# Reading a Minibinder's Interface with Flavin Reductase

Our starting design is a helical minibinder of 90 residues, modelled against a flavin reductase from Micromonosporaceae, possibly a single domain of it.

Starting design: MSKKKLSKEQRKEIVKVVKQVLEVWEEALEKLDESLEKGRDISKALDKIEDSVDILEDYIDEMDDELKDELKDDFKKFKKKLKKLKKKAD

Target: MRPLWRCRVCGAQWPCQPARLALLVEYRADRTALLIYLSILMAEASAQLSQLNGSADAEDLIERFLSWARAR

Backbone model:
Amino acid sequence: MRPLWRCRVCGAQWPCQPARLALLVEYRADRTALLIYLSILMAEASAQLSQLNGSADAEDLIERFLSWARAR
Amino acid sequence: MSKKKLSKEQRKEIVKVVKQVLEVWEEALEKLDESLEKGRDISKALDKIEDSVDILEDYIDEMDDELKDELKDDFKKFKKKLKKLKKKAD
């Protein structure tokens, strides 16, 4: 996963669809904790992906890491 | 791992990300305040947020001095809100 932020099983960008579902189940009683966890990972990914690929678009990262968890 | 100098564009995008993180954490503090008013114990959740702030600040400090300076007031503002809620929960 780090530093490329890709799922080792399916090769998609992490969090992949199975990872998103697993996280929603794990944190079903504490969405706030999930959002705190995902926000730290998003900040880490922003730094690492920026160093690997130049600039990483903030709006894309917000949607990738946070938007799917906030909508539920 | 050695620190790489960030471009202006990289700093701009990381600032946007960090400000969004702090907005998420401000919302978390509001929900914890509501839980406290309902008589729930929020001390464990407050500790997790405090640890997360420390982690994020360490990331920023290791990345770039200009990034740290640009975000200094945002962190100060958030920490003030966190301190108020911790005091209320005592």

Every structure and every effect on binding here is computed, not measured.

The binder's first helix makes most of the contacts. At one end, Q10, E13 and K16 lie around the target loop spanning G54 to D57. In the middle, binder V17, V21, V24, W25 and A28 face a largely nonpolar target helix, while binder E27 forms a salt bridge with target R70. The second helix lies alongside, against target I36, I40 and E44.

Each round is compared with the reference, the best design so far. Mutations always refer to the binder.

## The face of the first helix

Round 1. Might the I14L, W25K, L56I variant be expected to bind more poorly?

Prediction: Yes, far more poorly. The variant cannot be placed reliably. Binder W25 covered target I36 and I40 and hydrogen-bonded to target S39. A charged lysine plausibly suits that greasy patch badly, though the two conservative swaps may contribute.

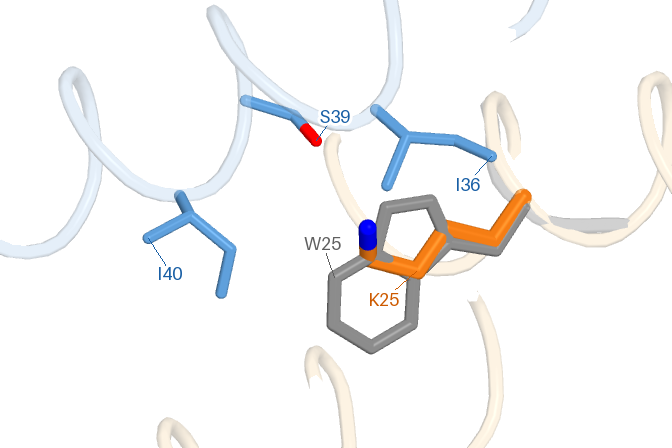
W25K overlaid on the earlier pose, with the old side chain gray, the new one orange, and target I36, S39 and I40 blue. Dashes in these pictures mark polar contacts in a single prediction; the text goes by what most predictions agree on, which may be fewer bonds.

Round 2. Is E13A with A28V affinity-enhancing, affinity-reducing or affinity-neutral?

Prediction: Strongly affinity-reducing. No dependable binding arrangement emerges. Alanine cannot make the side-chain hydrogen bond from binder E13 to the backbone of target A58, and valine may crowd target I36, where binder A28 rested. Either could be responsible.

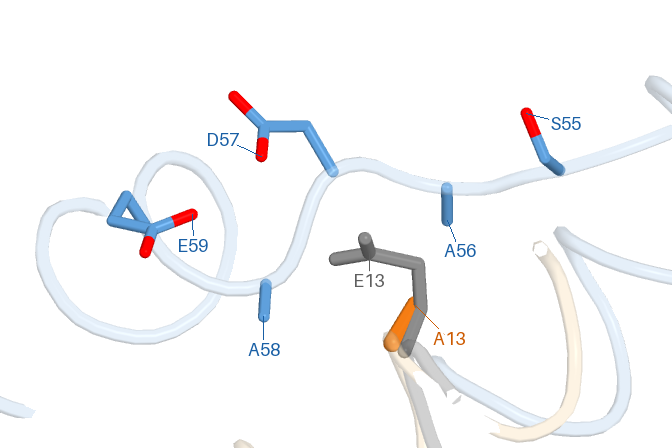
E13A beside target A56, D57, A58 and E59.

Round 3. Would you estimate that K4M with V21Y improves, impairs or maintains binding?

Prediction: It likely impairs binding severely. The binder's position becomes uncertain. Its K4 only grazed target Q51, whereas its V21 sat against target S39 in mid-interface, so tyrosine's bulk is the likelier problem.

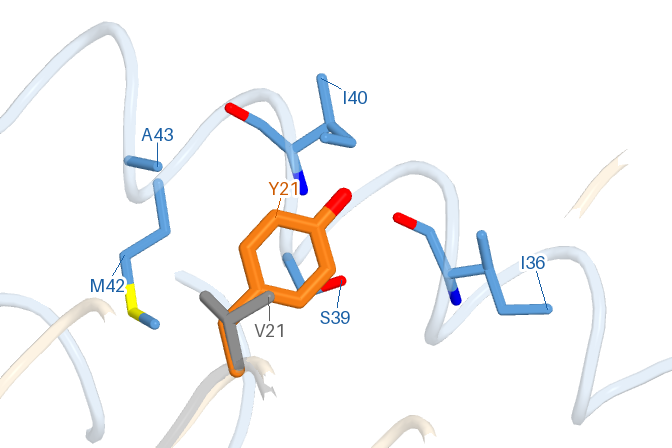
V21Y overlaid on the earlier pose, near target I36, S39 and I40.

Round 4. How would binding shift if the binder took on K16A, V17R and Q20S?

Prediction: It would probably weaken greatly. No convincing complex forms. Binder V17 nestled among target M42, A43, S46 and A58, an unlikely home for a long, charged arginine. The other mutations shorten side chains that reached target E59 and I62.

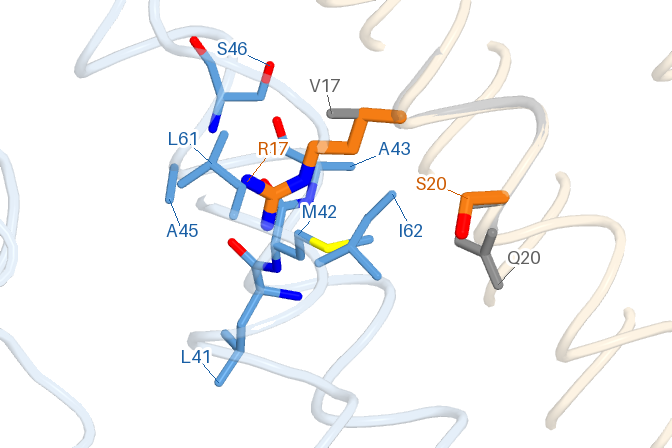
V17R and Q20S overlaid on the earlier pose, near target M42, A43, S46 and I62.

Round 5. What's the verdict on Q10V, V17I and V24M?

Prediction: Very unfavourable, with much weaker binding. The fit is unresolved. Valine cannot replace the hydrogen bonds from binder Q10 to the target backbone at S50 and G54, and enlarging binder V17 and V24 may overfill their sites.

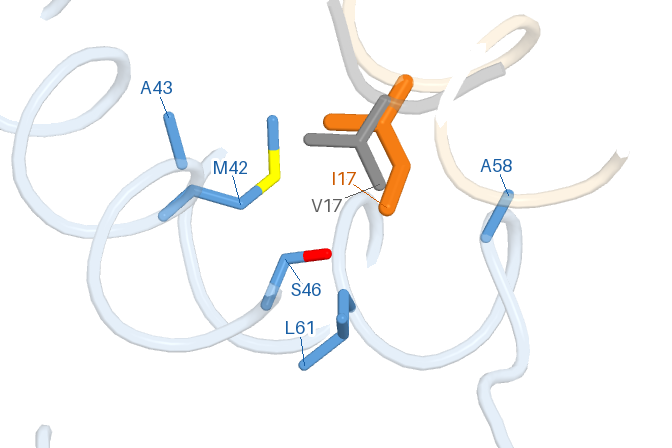
V17I among target M42, A43, S46 and A58.

## Along the target's loop and helix

Round 6. Might the K4Q, K16Y variant be expected to bind more poorly?

Prediction: Yes, poorer binding is expected. Tyrosine leans on target A58 and I62 but gives up the salt bridge to target E59, and the added packing may not repay that loss. Binder Q4 makes no lasting contact, and binder V17 loses target A43.

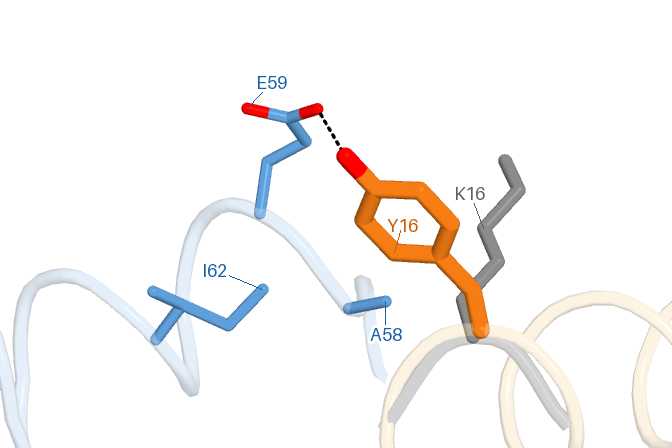
K16Y beside target A58, E59 and I62.

Round 7. How would you categorise E13N, W25H and R40K: enhancing, reducing or neutral for affinity?

Prediction: Strongly affinity-enhancing, and all three mutations enter the reference. Binder E13 held a negative charge near target D57 and E59. Neutral asparagine plausibly relieves that repulsion, while keeping the hydrogen bond to the target's A58 backbone and adding one to target S55.

Binder H25 still covers target I36 and I40, without tryptophan's bond to target S39. Binder Q20 gains target M42, and binder V24 gains target I36 and S39. Binder position 40 has no stable contact before or after, but no mutation can be credited alone.

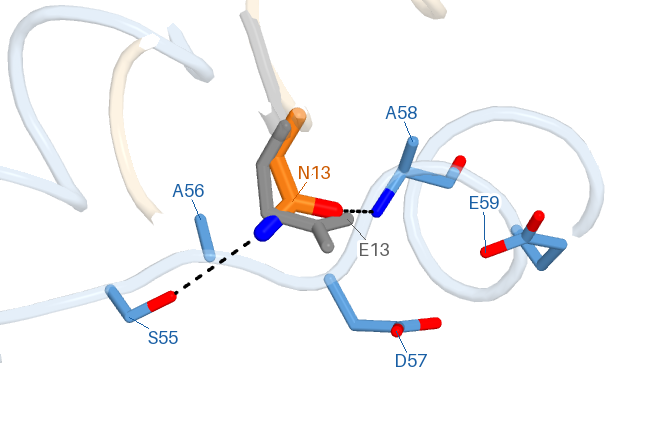
E13N beside target S55, D57, A58 and E59.

Round 8. Do E9N, V17H and A28D together improve, impair or maintain binding?

Prediction: They likely impair it greatly. The model cannot settle on a placement. Histidine may be too large for binder V17's niche, and aspartate brings a charge to nonpolar target I36. Binder E9's contact with target S55 is also at stake.

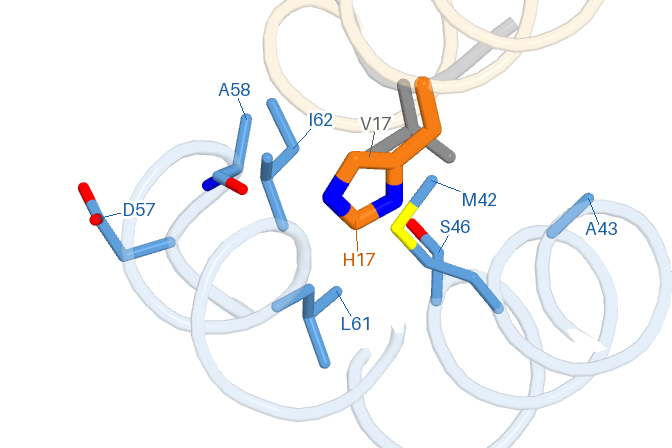
V17H overlaid on the earlier pose, among target M42, A43, S46 and A58.

Round 9. How would binding shift with V21Q and V24Y?

Prediction: It would likely weaken sharply. No trustworthy complex results. Both binder valines lay against target S39, with V24 also meeting target L35 and I36. Larger side chains probably hold the helices apart.

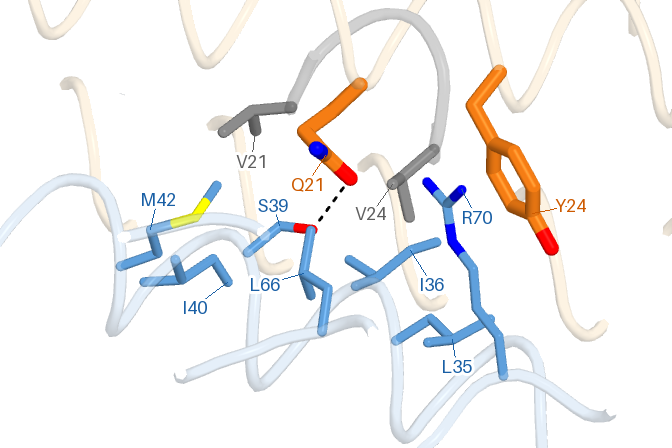
V24Y and V21Q facing target L35, I36 and S39.

## Around target T32, I36 and I40

Round 10. What's the verdict on K31E with I49V?

Prediction: Favourable. Binding should improve, and both mutations join the reference. Where lysine only brushed target T32, glutamate rests against it and forms a hydrogen bond, plausibly because a carboxylate is a good partner for threonine's hydroxyl. The smaller binder V49 eases away from target I36, with an unknown share in the result.

Elsewhere, binder K4 gains a backbone hydrogen bond with target Q51, while binder N13 loses its bond to target S55 and binder M63 leaves target A47.

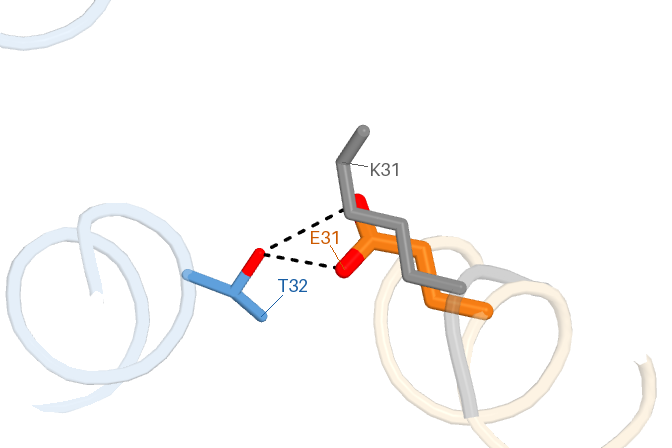
K31E beside target T32.

Round 11. Might the A45T, S52G variant be expected to bind more poorly?

Prediction: Yes, it should bind less well. On the binder's second helix, T45 now skims target D30 and T32, while G52 loses a faint contact with target I36. Binder V24 also loses target I36, and binder K4 its hydrogen bond. Glycine may loosen the helix, but the direct contacts explain little.

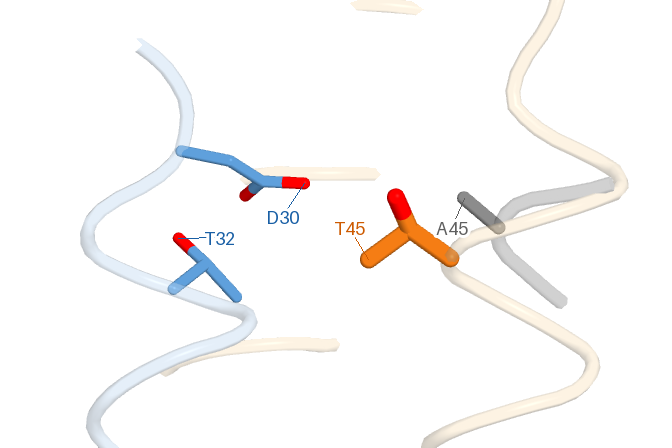
A45T near target D30 and T32.

Round 12. Is the combination of V24L, I55V and Y59R affinity-enhancing, affinity-reducing or affinity-neutral?

Prediction: Strongly affinity-reducing. Leucine keeps target L35 and reaches target L66, but loses target I36 and S39. Binder positions 55 and 59 both disengage, removing tyrosine's contact with target A43 and E44. Poorer packing along both helices probably adds up.

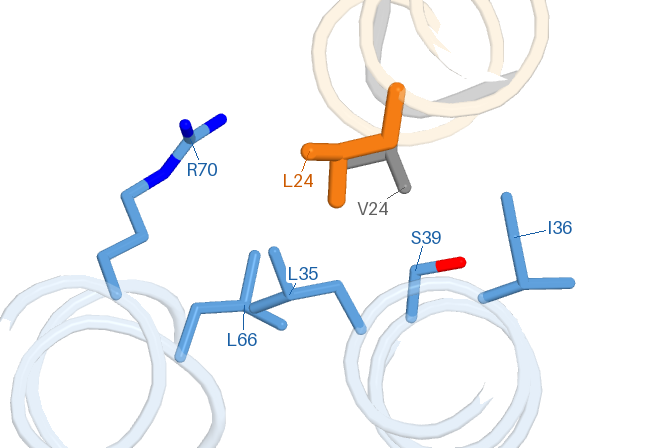
V24L among target L35, I36, S39 and L66.

Round 13. Would you estimate that H25R with E31N improves, impairs or maintains binding?

Prediction: It likely impairs binding severely. The variant has no reliable placement. Like lysine earlier, arginine brings a positive charge to target I36 and I40, where a ring seems better suited. Asparagine may also be too short to reach target T32.

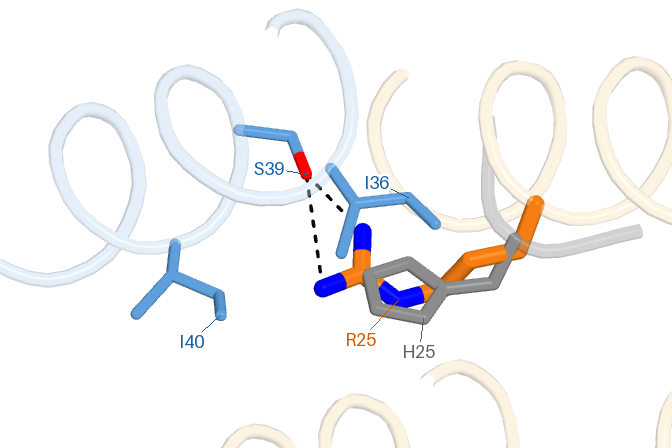
H25R beside target I36, S39 and I40.

## Between target M42, I62 and the loop

Round 14. How would binding shift if the binder took on Q20V and D69A?

Prediction: It would probably stay about the same, so the reference is kept. Valine meets target M42 and I62 as glutamine did, suggesting that this contact needs no amide. Binder position 69, on the third helix, engages nothing on the target, and binder N13 loses target A56 without evident cost.

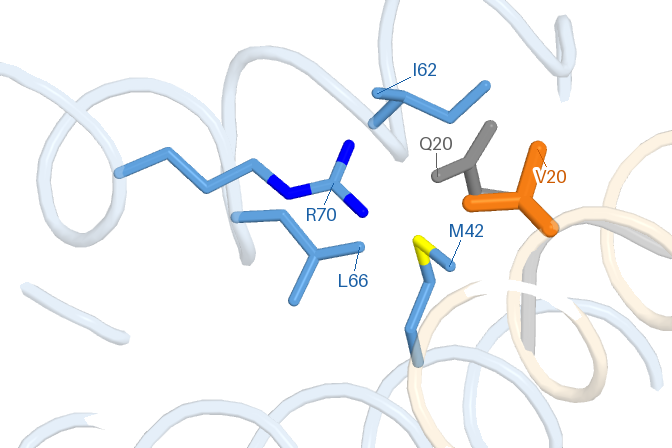
Q20V beside target M42 and I62.

Round 15. What's the verdict on K3S with N13Y?

Prediction: Very unfavourable, with much weaker binding. Tyrosine extends to target S46 and S50 but forfeits the hydrogen bond to the target's A58 backbone. Binder position 3 drifts from target Q51, and binder K4's bond there disappears. Wider contact apparently does not make up for these polar links.

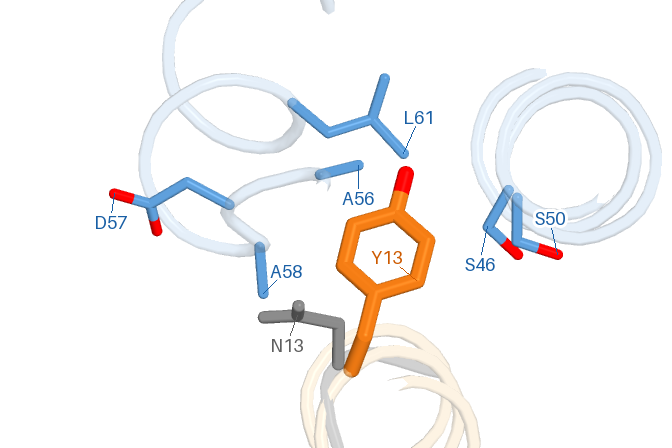
N13Y among target S46, S50, D57 and A58.

Round 16. Might the K3N, V17L, V49L variant be expected to bind more poorly?

Prediction: Yes, much more poorly. Binder L17 trades target A43 and S46 for target L61 and I62, while binder L49 remains marginal and N3 loses touch with target Q51. Binder K4 and Q10 lose their hydrogen bonds, suggesting that the larger residue at 17 displaces this end of the helix.

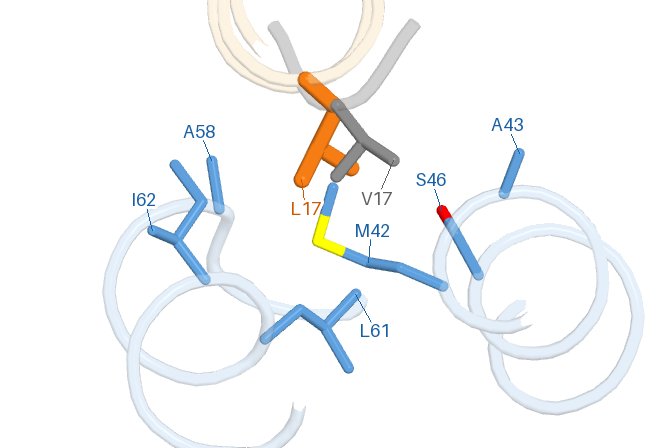
V17L among target M42, A58, L61 and I62.

Round 17. Where does Q20M with V24R belong: affinity-enhancing, affinity-reducing or affinity-neutral?

Prediction: Strongly affinity-reducing. No credible arrangement is found. Binder position 20 has already accepted a nonpolar residue, so suspicion falls on arginine, whose length and charge seem ill suited to target L35 and I36.

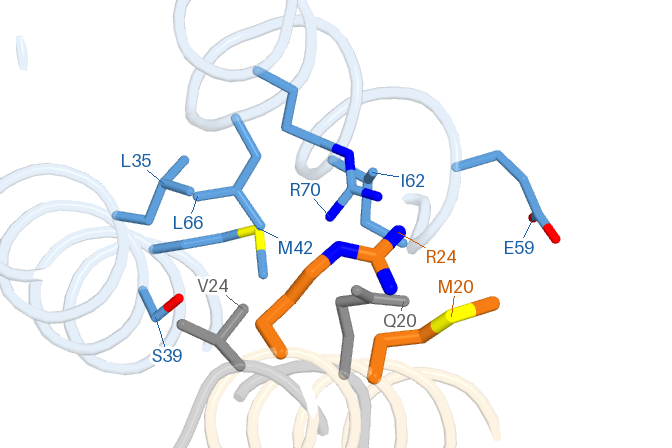
V24R and Q20M near target L35, S39, M42 and I62.

Round 18. Does N13L with E31H improve, impair or maintain binding?

Prediction: It likely impairs binding. Leucine stays against the target loop without bonding to its backbone, and histidine only grazes target T32. Binder K4's hydrogen bond and K16's salt bridge also go. New contacts with target I40 and A47 apparently fail to compensate.

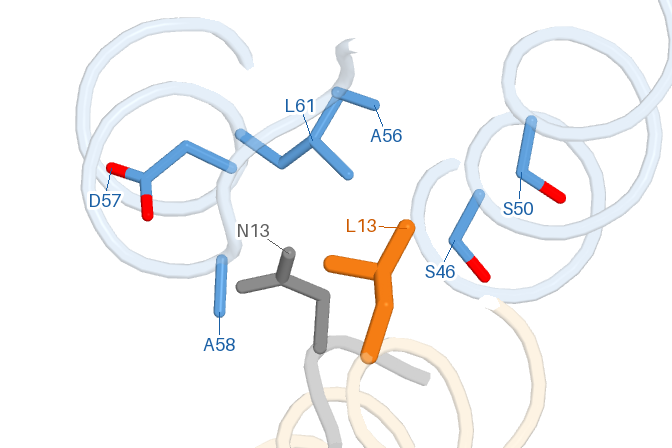
N13L beside target S46, A56, D57 and A58.

Round 19. How would binding shift with K4R and K16P?

Prediction: It would likely weaken. Proline still touches target A58 but cannot pair with target E59. It may also distort the helix, which would explain why binder N13 lets go of target D57 and A58. Binder R4 retains only a glancing contact with target Q51.

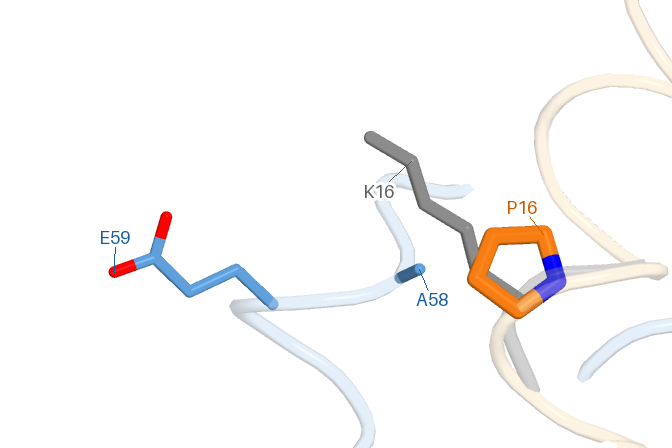
K16P beside target A58 and E59.

## The whole interface

The best design is the reference from round 10, carrying E13N, W25H, K31E, R40K and I49V. It is predicted to bind far better than the start, with a confidently modelled interface.

Final design: MSKKKLSKEQRKNIVKVVKQVLEVHEEALEELDESLEKGKDISKALDKVEDSVDILEDYIDEMDDELKDELKDDFKKFKKKLKKLKKKAD

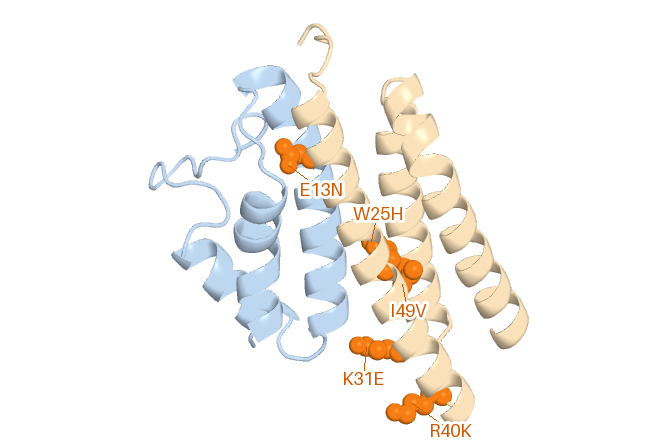
The final complex, with the target pale blue, the binder pale orange and the side chains that differ from the start as orange spheres.

So what does this target want? Because mutations came in groups, each preference is an inference. The predictions favour a compact nonpolar face on the binder's first helix: V17, V21, V24 and A28. Every variant enlarging one of these fares far worse. Binder position 25 appears to suit a ring over target I36 and I40, position 20 accepts glutamine or valine, and Y59 adds support from the second helix.

Around that core, the predictions favour well-matched polar partners: binder Q10 and a neutral N13 bonding to the target backbone, binder E31 bonding to target T32, and binder K16 pairing with target E59. The salt bridge from binder E27 to target R70 persists, though no round tests it.

They disfavour bulk or charge in the core, positive residues at binder position 25, an acid beside the target's acidic loop, glycine or proline within the contacting helices, and trading the polar links at binder positions 13 and 16 for extra packing.